Scientist: Which surface of this substrate-binding domain-containing protein, from the Streptomyces violaceusniger group, does the 63-residue minibinder cover?

Target: MPSWLGFLRGPQSAGTALHRERGFREMLGELGHPLAPELVRPGDFSHDTARAAMRELLDRPHPSSAVFCANDLTALGAVDGAISLGVRVPEDVWVVGYDDIAMAAWEAYGLTTVRQPITDMARMAVRMLIEPIEDRTLPARRREFPAELVVRRSTAHTPAS

Starting binder: MKITKEKDEDGNPVLVLTKDENGKTKEYARIYEKGFKIIIDAKKALTASEEAALIAEYKKEQQ

A model of the two together, with the target as the first chain:
Amino acid sequence: MPSWLGFLRGPQSAGTALHRERGFREMLGELGHPLAPELVRPGDFSHDTARAAMRELLDRPHPSSAVFCANDLTALGAVDGAISLGVRVPEDVWVVGYDDIAMAAWEAYGLTTVRQPITDMARMAVRMLIEPIEDRTLPARRREFPAELVVRRSTAHTPAS
Amino acid sequence: MKITKEKDEDGNPVLVLTKDENGKTKEYARIYEKGFKIIIDAKKALTASEEAALIAEYKKEQQ
């Protein structure tokens, strides 16, 4: 069945928001599911702006079936936007955030989101510095530290309704 | 060494580690987010302490 994928942006002045959006578009393009411009809505990382934008995405002839958000606070606003229209998450629409803030795990939200590796990277870096051996020279290299997808209820498979 | 906040060609934030080399400031490494990844791109060799400092500064900027 056709997929109507929506995206709720972060502020366009924020480089992290732009990079996340670009990465998401590239992944969708590789999967054959490009974002339609009319399914991309502006945002500012605030709950209330996200709530209003989600209502616009869902109050359409072909409402979005899945909405990716620039961060978790945006995603929580999106969930509340769906609730305000009687639209069920995940039964009618999937919602995905970014950051893995503590509220994403709350039972009321159960938000599928992306956890950045920066805390683990910092922890490992500190461990290297407390080793008793001499400060090592690391060769020129490019290292990539992927984020982790944390799957929760907001994208869980549910019985057909 | 110095770690500075800069922007790439698209205006996106990066942190850049530079060192003086023969009286000239040279970029040794940068750290940034691209897609669903954090990337450390070291064009030149770093010590473990230098890489750790770059990571720590980036973590601070994520707050």

Colleague: An exposed strand edge and the neighbouring helices. The binder's fourth strand pairs with target Arg141 to Phe145, its helix lies along target Ile118 to Leu129, and its loop residue Phe36 sits against target Phe24, Met27 and Tyr98. These structures are predictions, and every binding outcome is computed from them rather than measured.

Scientist: Take the best binder so far as the parent; I'll name binder residues first, then their target partners. What about A42H, L46S, E51L and K59N? Ala42 and Leu46 make backbone bonds to Arg141 and Leu138, Glu51 pairs with Arg143, and Lys59 touches Ile118, Thr119 and Ala122.

Colleague: This mutant is predicted to impair binding. His42 adds hydrogen bonds and Leu51 reaches target Met128, but these probably cannot repay the lost salt bridge and Asn59's shorter reach.

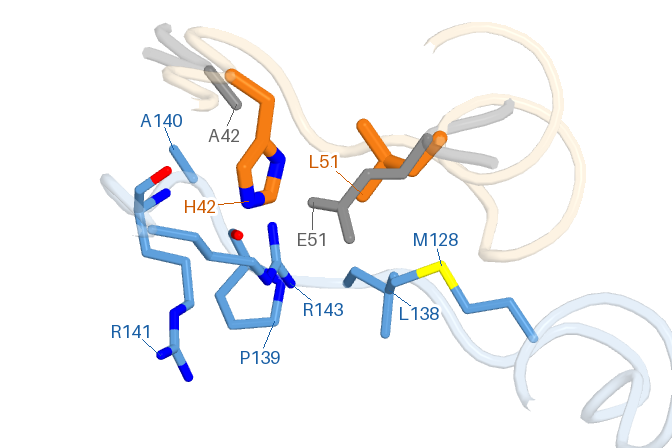
A42H and E51L near target Met128, Pro139 and Arg143, with old side chains gray, new ones orange and target residues blue. Dashes in these pictures mark polar contacts in a single prediction; a bond that most other predictions lack is treated as absent in the text.

Scientist: And E33P, K37F and I38F, in the strands? Glu33 pairs with Arg20, Lys37 with Glu144, and Ile38 rests against Pro117, Ile118 and Met121.

Colleague: They are expected to hurt badly, and no reliable complex emerges. Proline may distort its strand, and phenylalanine may crowd the space around target Met121.

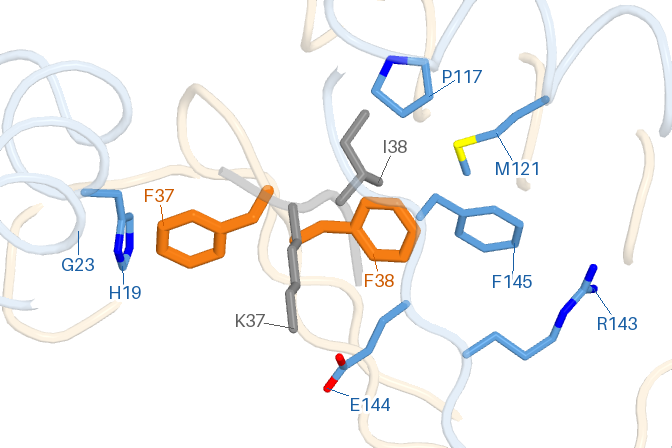
I38F and K37F overlaid on the parent's pose, near target Pro117, Met121 and Glu144.

Scientist: What of E33W, I38L, D41Y and E51A? Besides Ile38's packing, these positions supply salt bridges to Arg20, Arg142 and Arg143.

Colleague: Binding is predicted to be greatly impaired. The binder shifts, Trp33 meets target His19, and Leu38 loses target Ile118. Removing so many acids from an arginine-rich surface plausibly contributes.

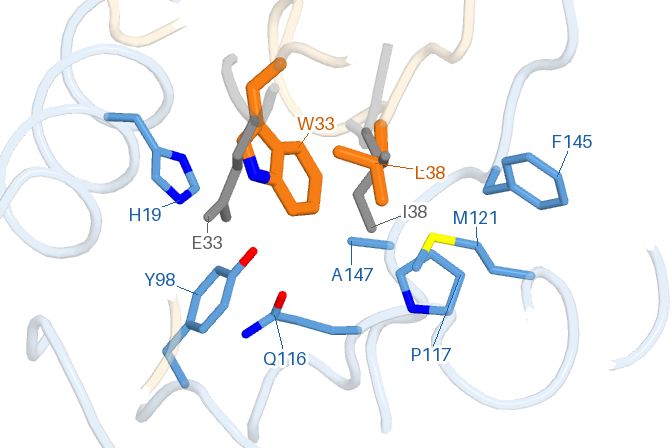
I38L and E33W beside target His19, Pro117 and Met121.

Scientist: How about K43P, A56L and K59F? Loop residue Lys43 grazes Ala140; in the helix, Ala56 has no stable partner and Lys59 lies over Ile118, Thr119 and Ala122.

Colleague: Together they are predicted to improve binding, making this the parent. Leu56 reaches target Ala122, Ala125 and Val126, while Phe59 keeps lysine's partners and Pro43 stays peripheral. Fuller hydrophobic packing between the helices is the likely gain.

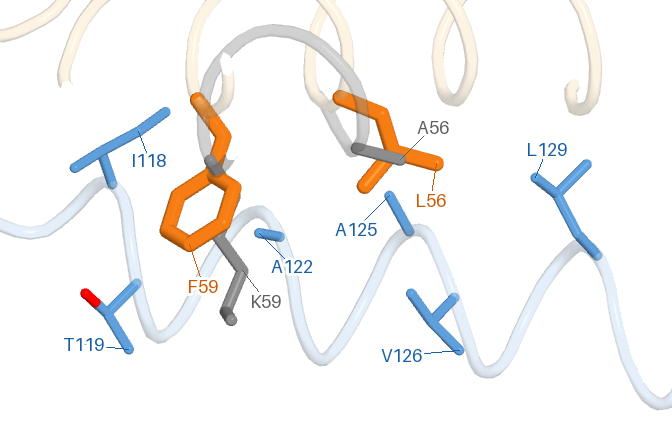
K59F and A56L facing target Ile118, Ala122, Ala125 and Val126.

Scientist: Then K44E, S49R and E51Y? Lys44 skims Ala140, Ser49 hydrogen-bonds to Asp135, and Glu51 now bridges Arg141 and Arg143.

Colleague: That set is expected to hurt. Arg49 pairs with target Asp135, and Tyr51 contacts target Met124, Met128 and Arg143, but a neutral ring probably serves those arginines less well than glutamate.

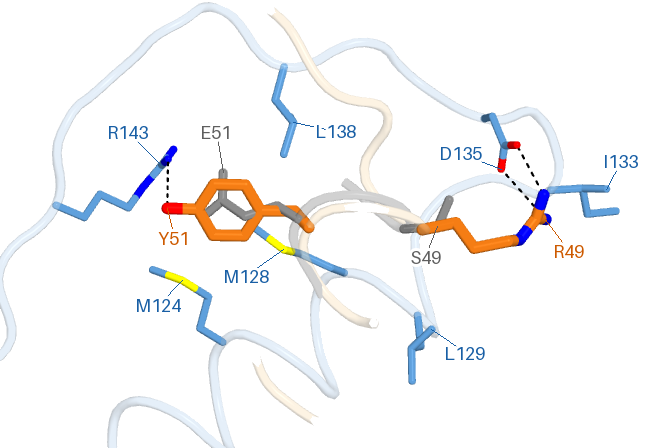
E51Y and S49R near target Met128, Asp135 and Arg143.

Scientist: What about K34S, G35P, I39V and S49E? Lys34 and Gly35 hardly reach His19, Ile39 leans on Arg142, and Ser49 bonds to Asp135.

Colleague: These are expected to help, and all carry into the new parent. Pro35 settles against target His19 and Gly23, and Val39 keeps its partner. Glu49 touches target Leu129 and pairs with Arg136, although hydrogen bonds to Asp135 disappear. A stiffer loop and the new salt bridge may both contribute.

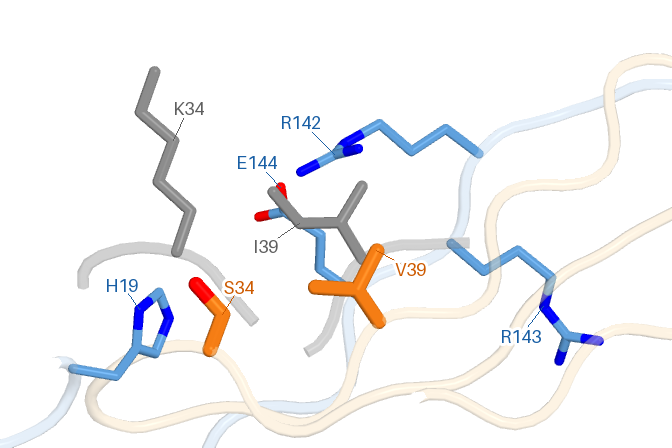
I39V and K34S beside target His19 and Arg142.

Scientist: And I40V, K44Y, A52D and Y58V? Ile40 contacts Met121 and Phe145, Lys44 grazes Ala140, Ala52 faces Ala125 and Leu129, and Tyr58 meets Ile118.

Colleague: They are predicted to impair binding severely, leaving the binder's placement uncertain. Asp52 would press a charge against nonpolar surface and the valines would shrink the packing, though any of the mutations could be responsible.

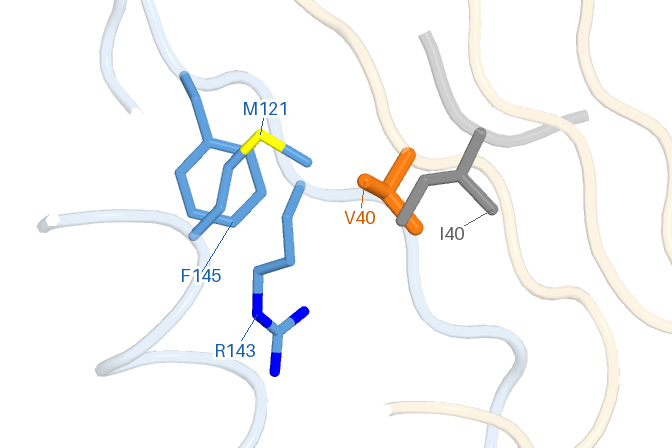
I40V near target Met121, Arg143 and Phe145.

Scientist: What happens with F36Y, K37E and I40Q? Phe36 occupies the Phe24 and Met27 pocket, Lys37 pairs with Glu144, and Ile40 covers Met121.

Colleague: This is expected to hurt greatly, with no dependable arrangement. Glu37 probably repels target Glu144, while the others bring polar groups into greasy sites.

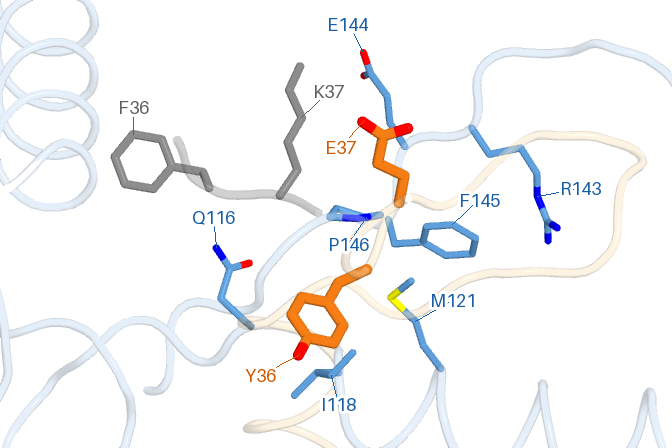
F36Y and K37E superimposed on the parent's pose, with target Glu144, Phe145 and Pro146.

Scientist: Consider F36G, V39I, L56A and F59K. Phe36 fills that pocket, Val39 touches Arg142, and Leu56 and Phe59 flank Ala122.

Colleague: The prediction is sharply impaired binding. Gly36 retains only the backbone bond to target Ala147, and Ala56 loses contact. Emptying the pocket while undoing the helix packing likely explains it.

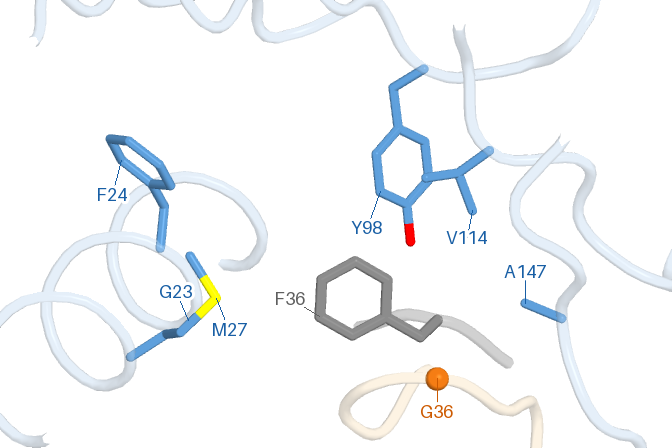
F36G among target Phe24, Met27, Tyr98 and Val114.

Scientist: How do P13Q, T47Y and L56M fare? Pro13 brushes Thr16, Thr47 skims Arg136 and Leu138, and Leu56 covers Ala122 and Ala125.

Colleague: They are expected to hurt badly, and the complex cannot be modelled reliably. The parent's contacts don't explain so large an effect.

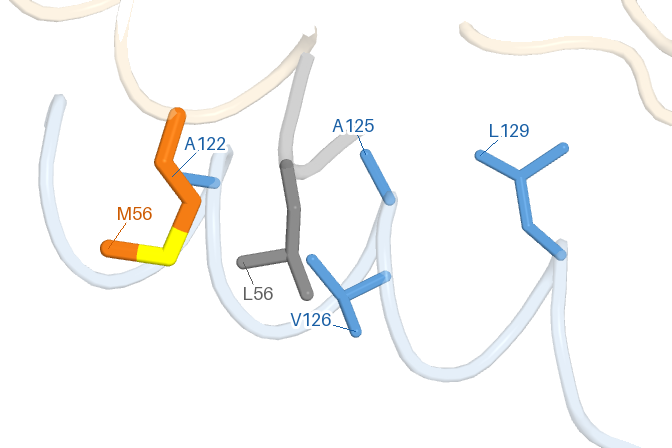
L56M opposite target Ala122 and Ala125.

Scientist: And P35H, E49Y, I55W and Q62Y? Pro35 meets His19 and Gly23, Glu49 pairs with Arg136, Ile55 contacts Met121 and Ala125, and Gln62 grazes Ile118.

Colleague: Binding is predicted to be strongly impaired. His35 turns toward target Glu30, Tyr49 forfeits the salt bridge, and Tyr62 finds target Thr16. Trp55 reaches target Phe145 while binder Ile40 loses target Met121, which suggests crowding.

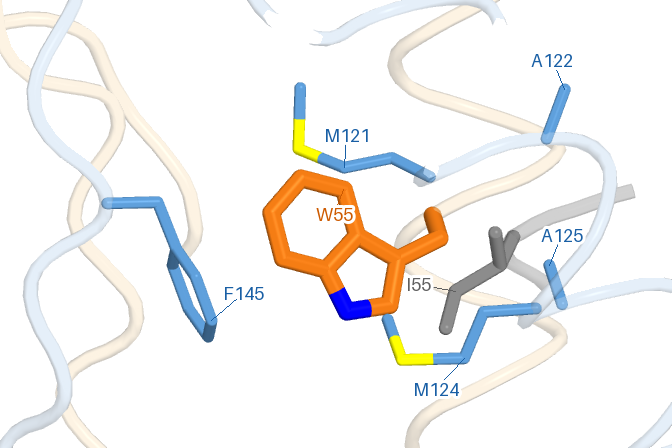
I55W beside target Met121, Ala125 and Phe145.

Scientist: What about E33Q, L46F and F59Y? Glu33 engages Arg20 and Tyr98, Leu46 bonds to Leu138's backbone, and Phe59 covers Ile118, Thr119 and Ala122.

Colleague: Predicted binding is essentially unchanged, so the parent stays. Gln33 loses the salt bridge, Phe46 adds packing against target Leu138, and Tyr59 keeps the same partners. Either that bridge is dispensable or gains offset it.

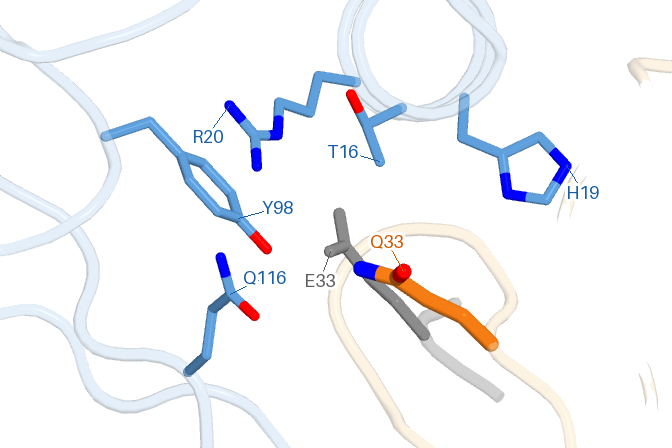
E33Q near target His19, Arg20 and Tyr98.

Scientist: Then F36Y, I38Q, E51K and I55A? Phe36 sits in its pocket, Ile38 and Ile55 share Met121, and Glu51 bridges Arg141 and Arg143.

Colleague: These are expected to hurt severely, and no trustworthy pose results. Lys51 would face like charges, and the hydrophobic centre probably becomes too polar and too sparse.

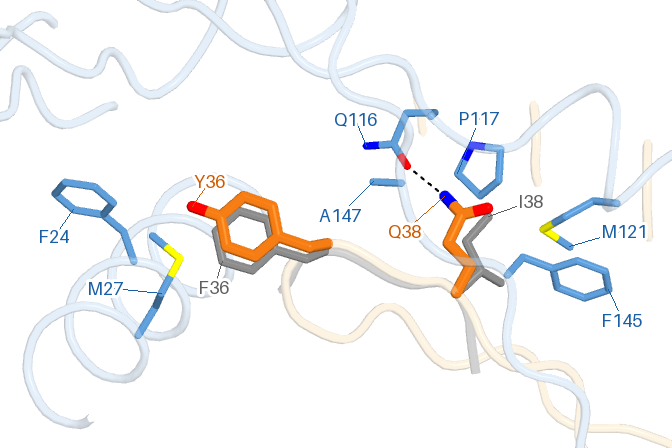
F36Y and I38Q with target Phe24, Met27, Pro117 and Met121.

Scientist: What of S34K, V39I and K44Y? Ser34 lightly touches His19, Tyr98 and Gln116, Val39 rests on Arg142, and Lys44 skims Ala140.

Colleague: They are predicted to impair binding greatly, with no clear placement. Contacts offer little explanation. Two mutations restore starting residues, which casts suspicion on Tyr44, though Lys34 might sit poorly beside binder Pro35.

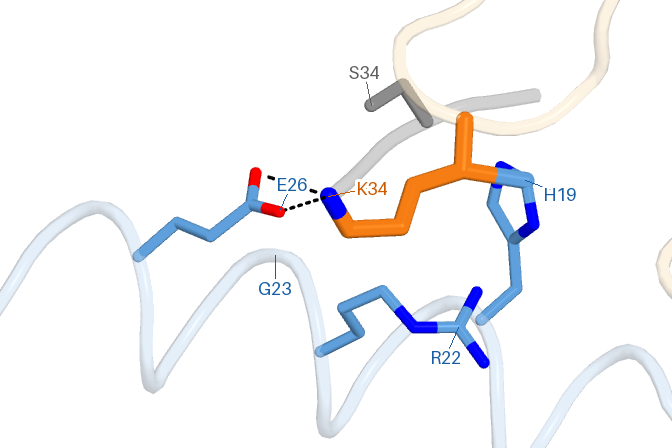
S34K near target His19, Arg22 and Glu26.

Scientist: And D10G, I31G and S34D? Asp10 just reaches Gly15 and Arg22, Ile31 grazes Met121, and Ser34 brushes His19.

Colleague: This mutant is expected to hurt. Neither glycine holds a contact, and Asp34 remains marginal. Glycine in the third strand may loosen the binder's own fold.

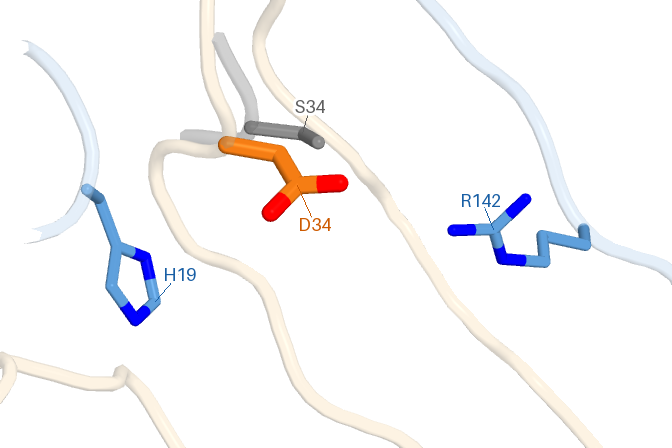
S34D with target His19 and Arg142.

Scientist: How about F36L, I38V, I40A and A42E? The first three positions cover the pocket and the Met121 patch, and Ala42 bonds to Arg141's backbone.

Colleague: Heavily impaired binding is predicted, without a credible complex. Backbone pairing probably needs support from side chains large enough to fill those surfaces.

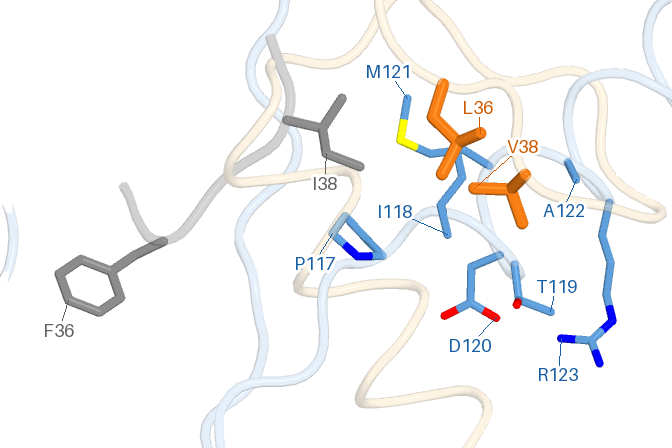
F36L and I38V overlaid on the parent's pose, near target Pro117, Ile118 and Met121.

Scientist: Consider P35N, K44Y and L56A. Pro35 lies against His19 and Gly23, Lys44 grazes Ala140, and Leu56 meets Ala122 and Ala125.

Colleague: They are expected to hurt a great deal. Asn35 only brushes target Glu30, Tyr44 gains nothing, and Ala56 loses contact. Lost packing is a plausible cause, although tyrosine may contribute again.

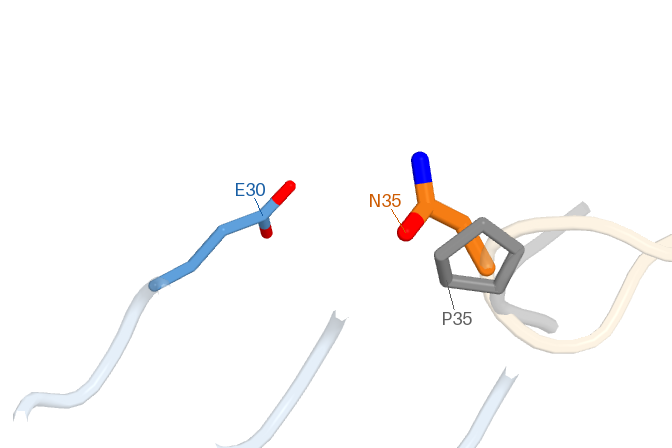
P35N near target Glu30, with the parent laid onto the mutant's pose.

Scientist: And S34A, V39F and I55V? Ser34 skims His19, Val39 touches Arg142, and Ile55 contacts Met121 and Ala125.

Colleague: These are predicted to impair binding. Phe39 adds target Glu144 and Val55 keeps its partners, so the contacts give no clear reason; valine may simply fit less snugly.

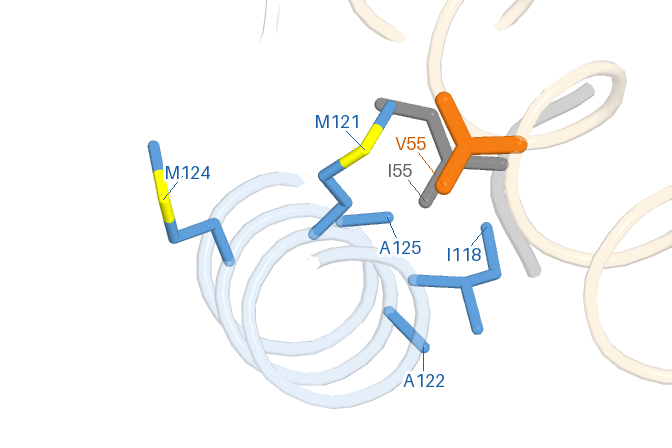
I55V facing target Met121 and Ala125.

Scientist: Which design comes out best?

Colleague: The one carrying K34S, G35P, I39V, K43P, S49E, A56L and K59F. Together they are predicted to improve binding greatly over the start, with a confidently modelled interface.

Its sequence: MKITKEKDEDGNPVLVLTKDENGKTKEYARIYESPFKIVIDAPKALTAEEEAALILEYFKEQQ

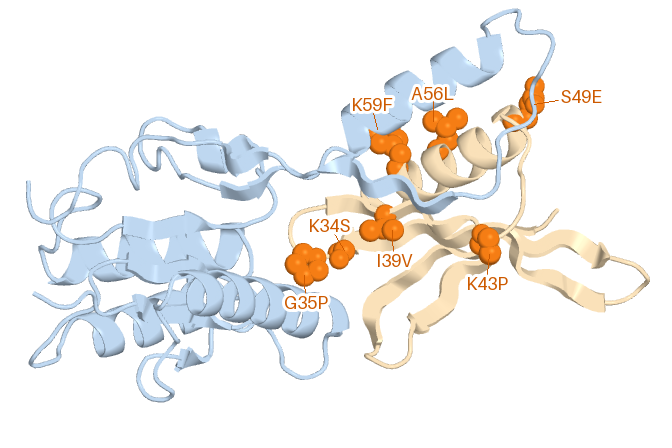
The whole final complex, with the target pale blue, the binder pale orange and side chains that differ from the start as orange spheres.

Scientist: So what does this target want from a binder?

Colleague: The predictions favor a strand paired with target Arg141 to Phe145, supported by closely fitting hydrophobic side chains: binder Phe36 in the pocket, and Ile38 and Ile40 around target Met121. On the binder's helix they favor small Ala52, aliphatic Ile55 and Leu56, and an aromatic ring at 59. Around that core they favor binder Pro35 and complementary charges, with Lys37, Asp41, Glu49 and Glu51 facing target Glu144, Arg142, Arg136 and Arg143, respectively.

They disfavor polar, undersized or oversized core residues, reversed charges, losing the binder's Glu51, and possibly tyrosine at its position 44. Because the mutations come in groups, each single-position preference remains an inference.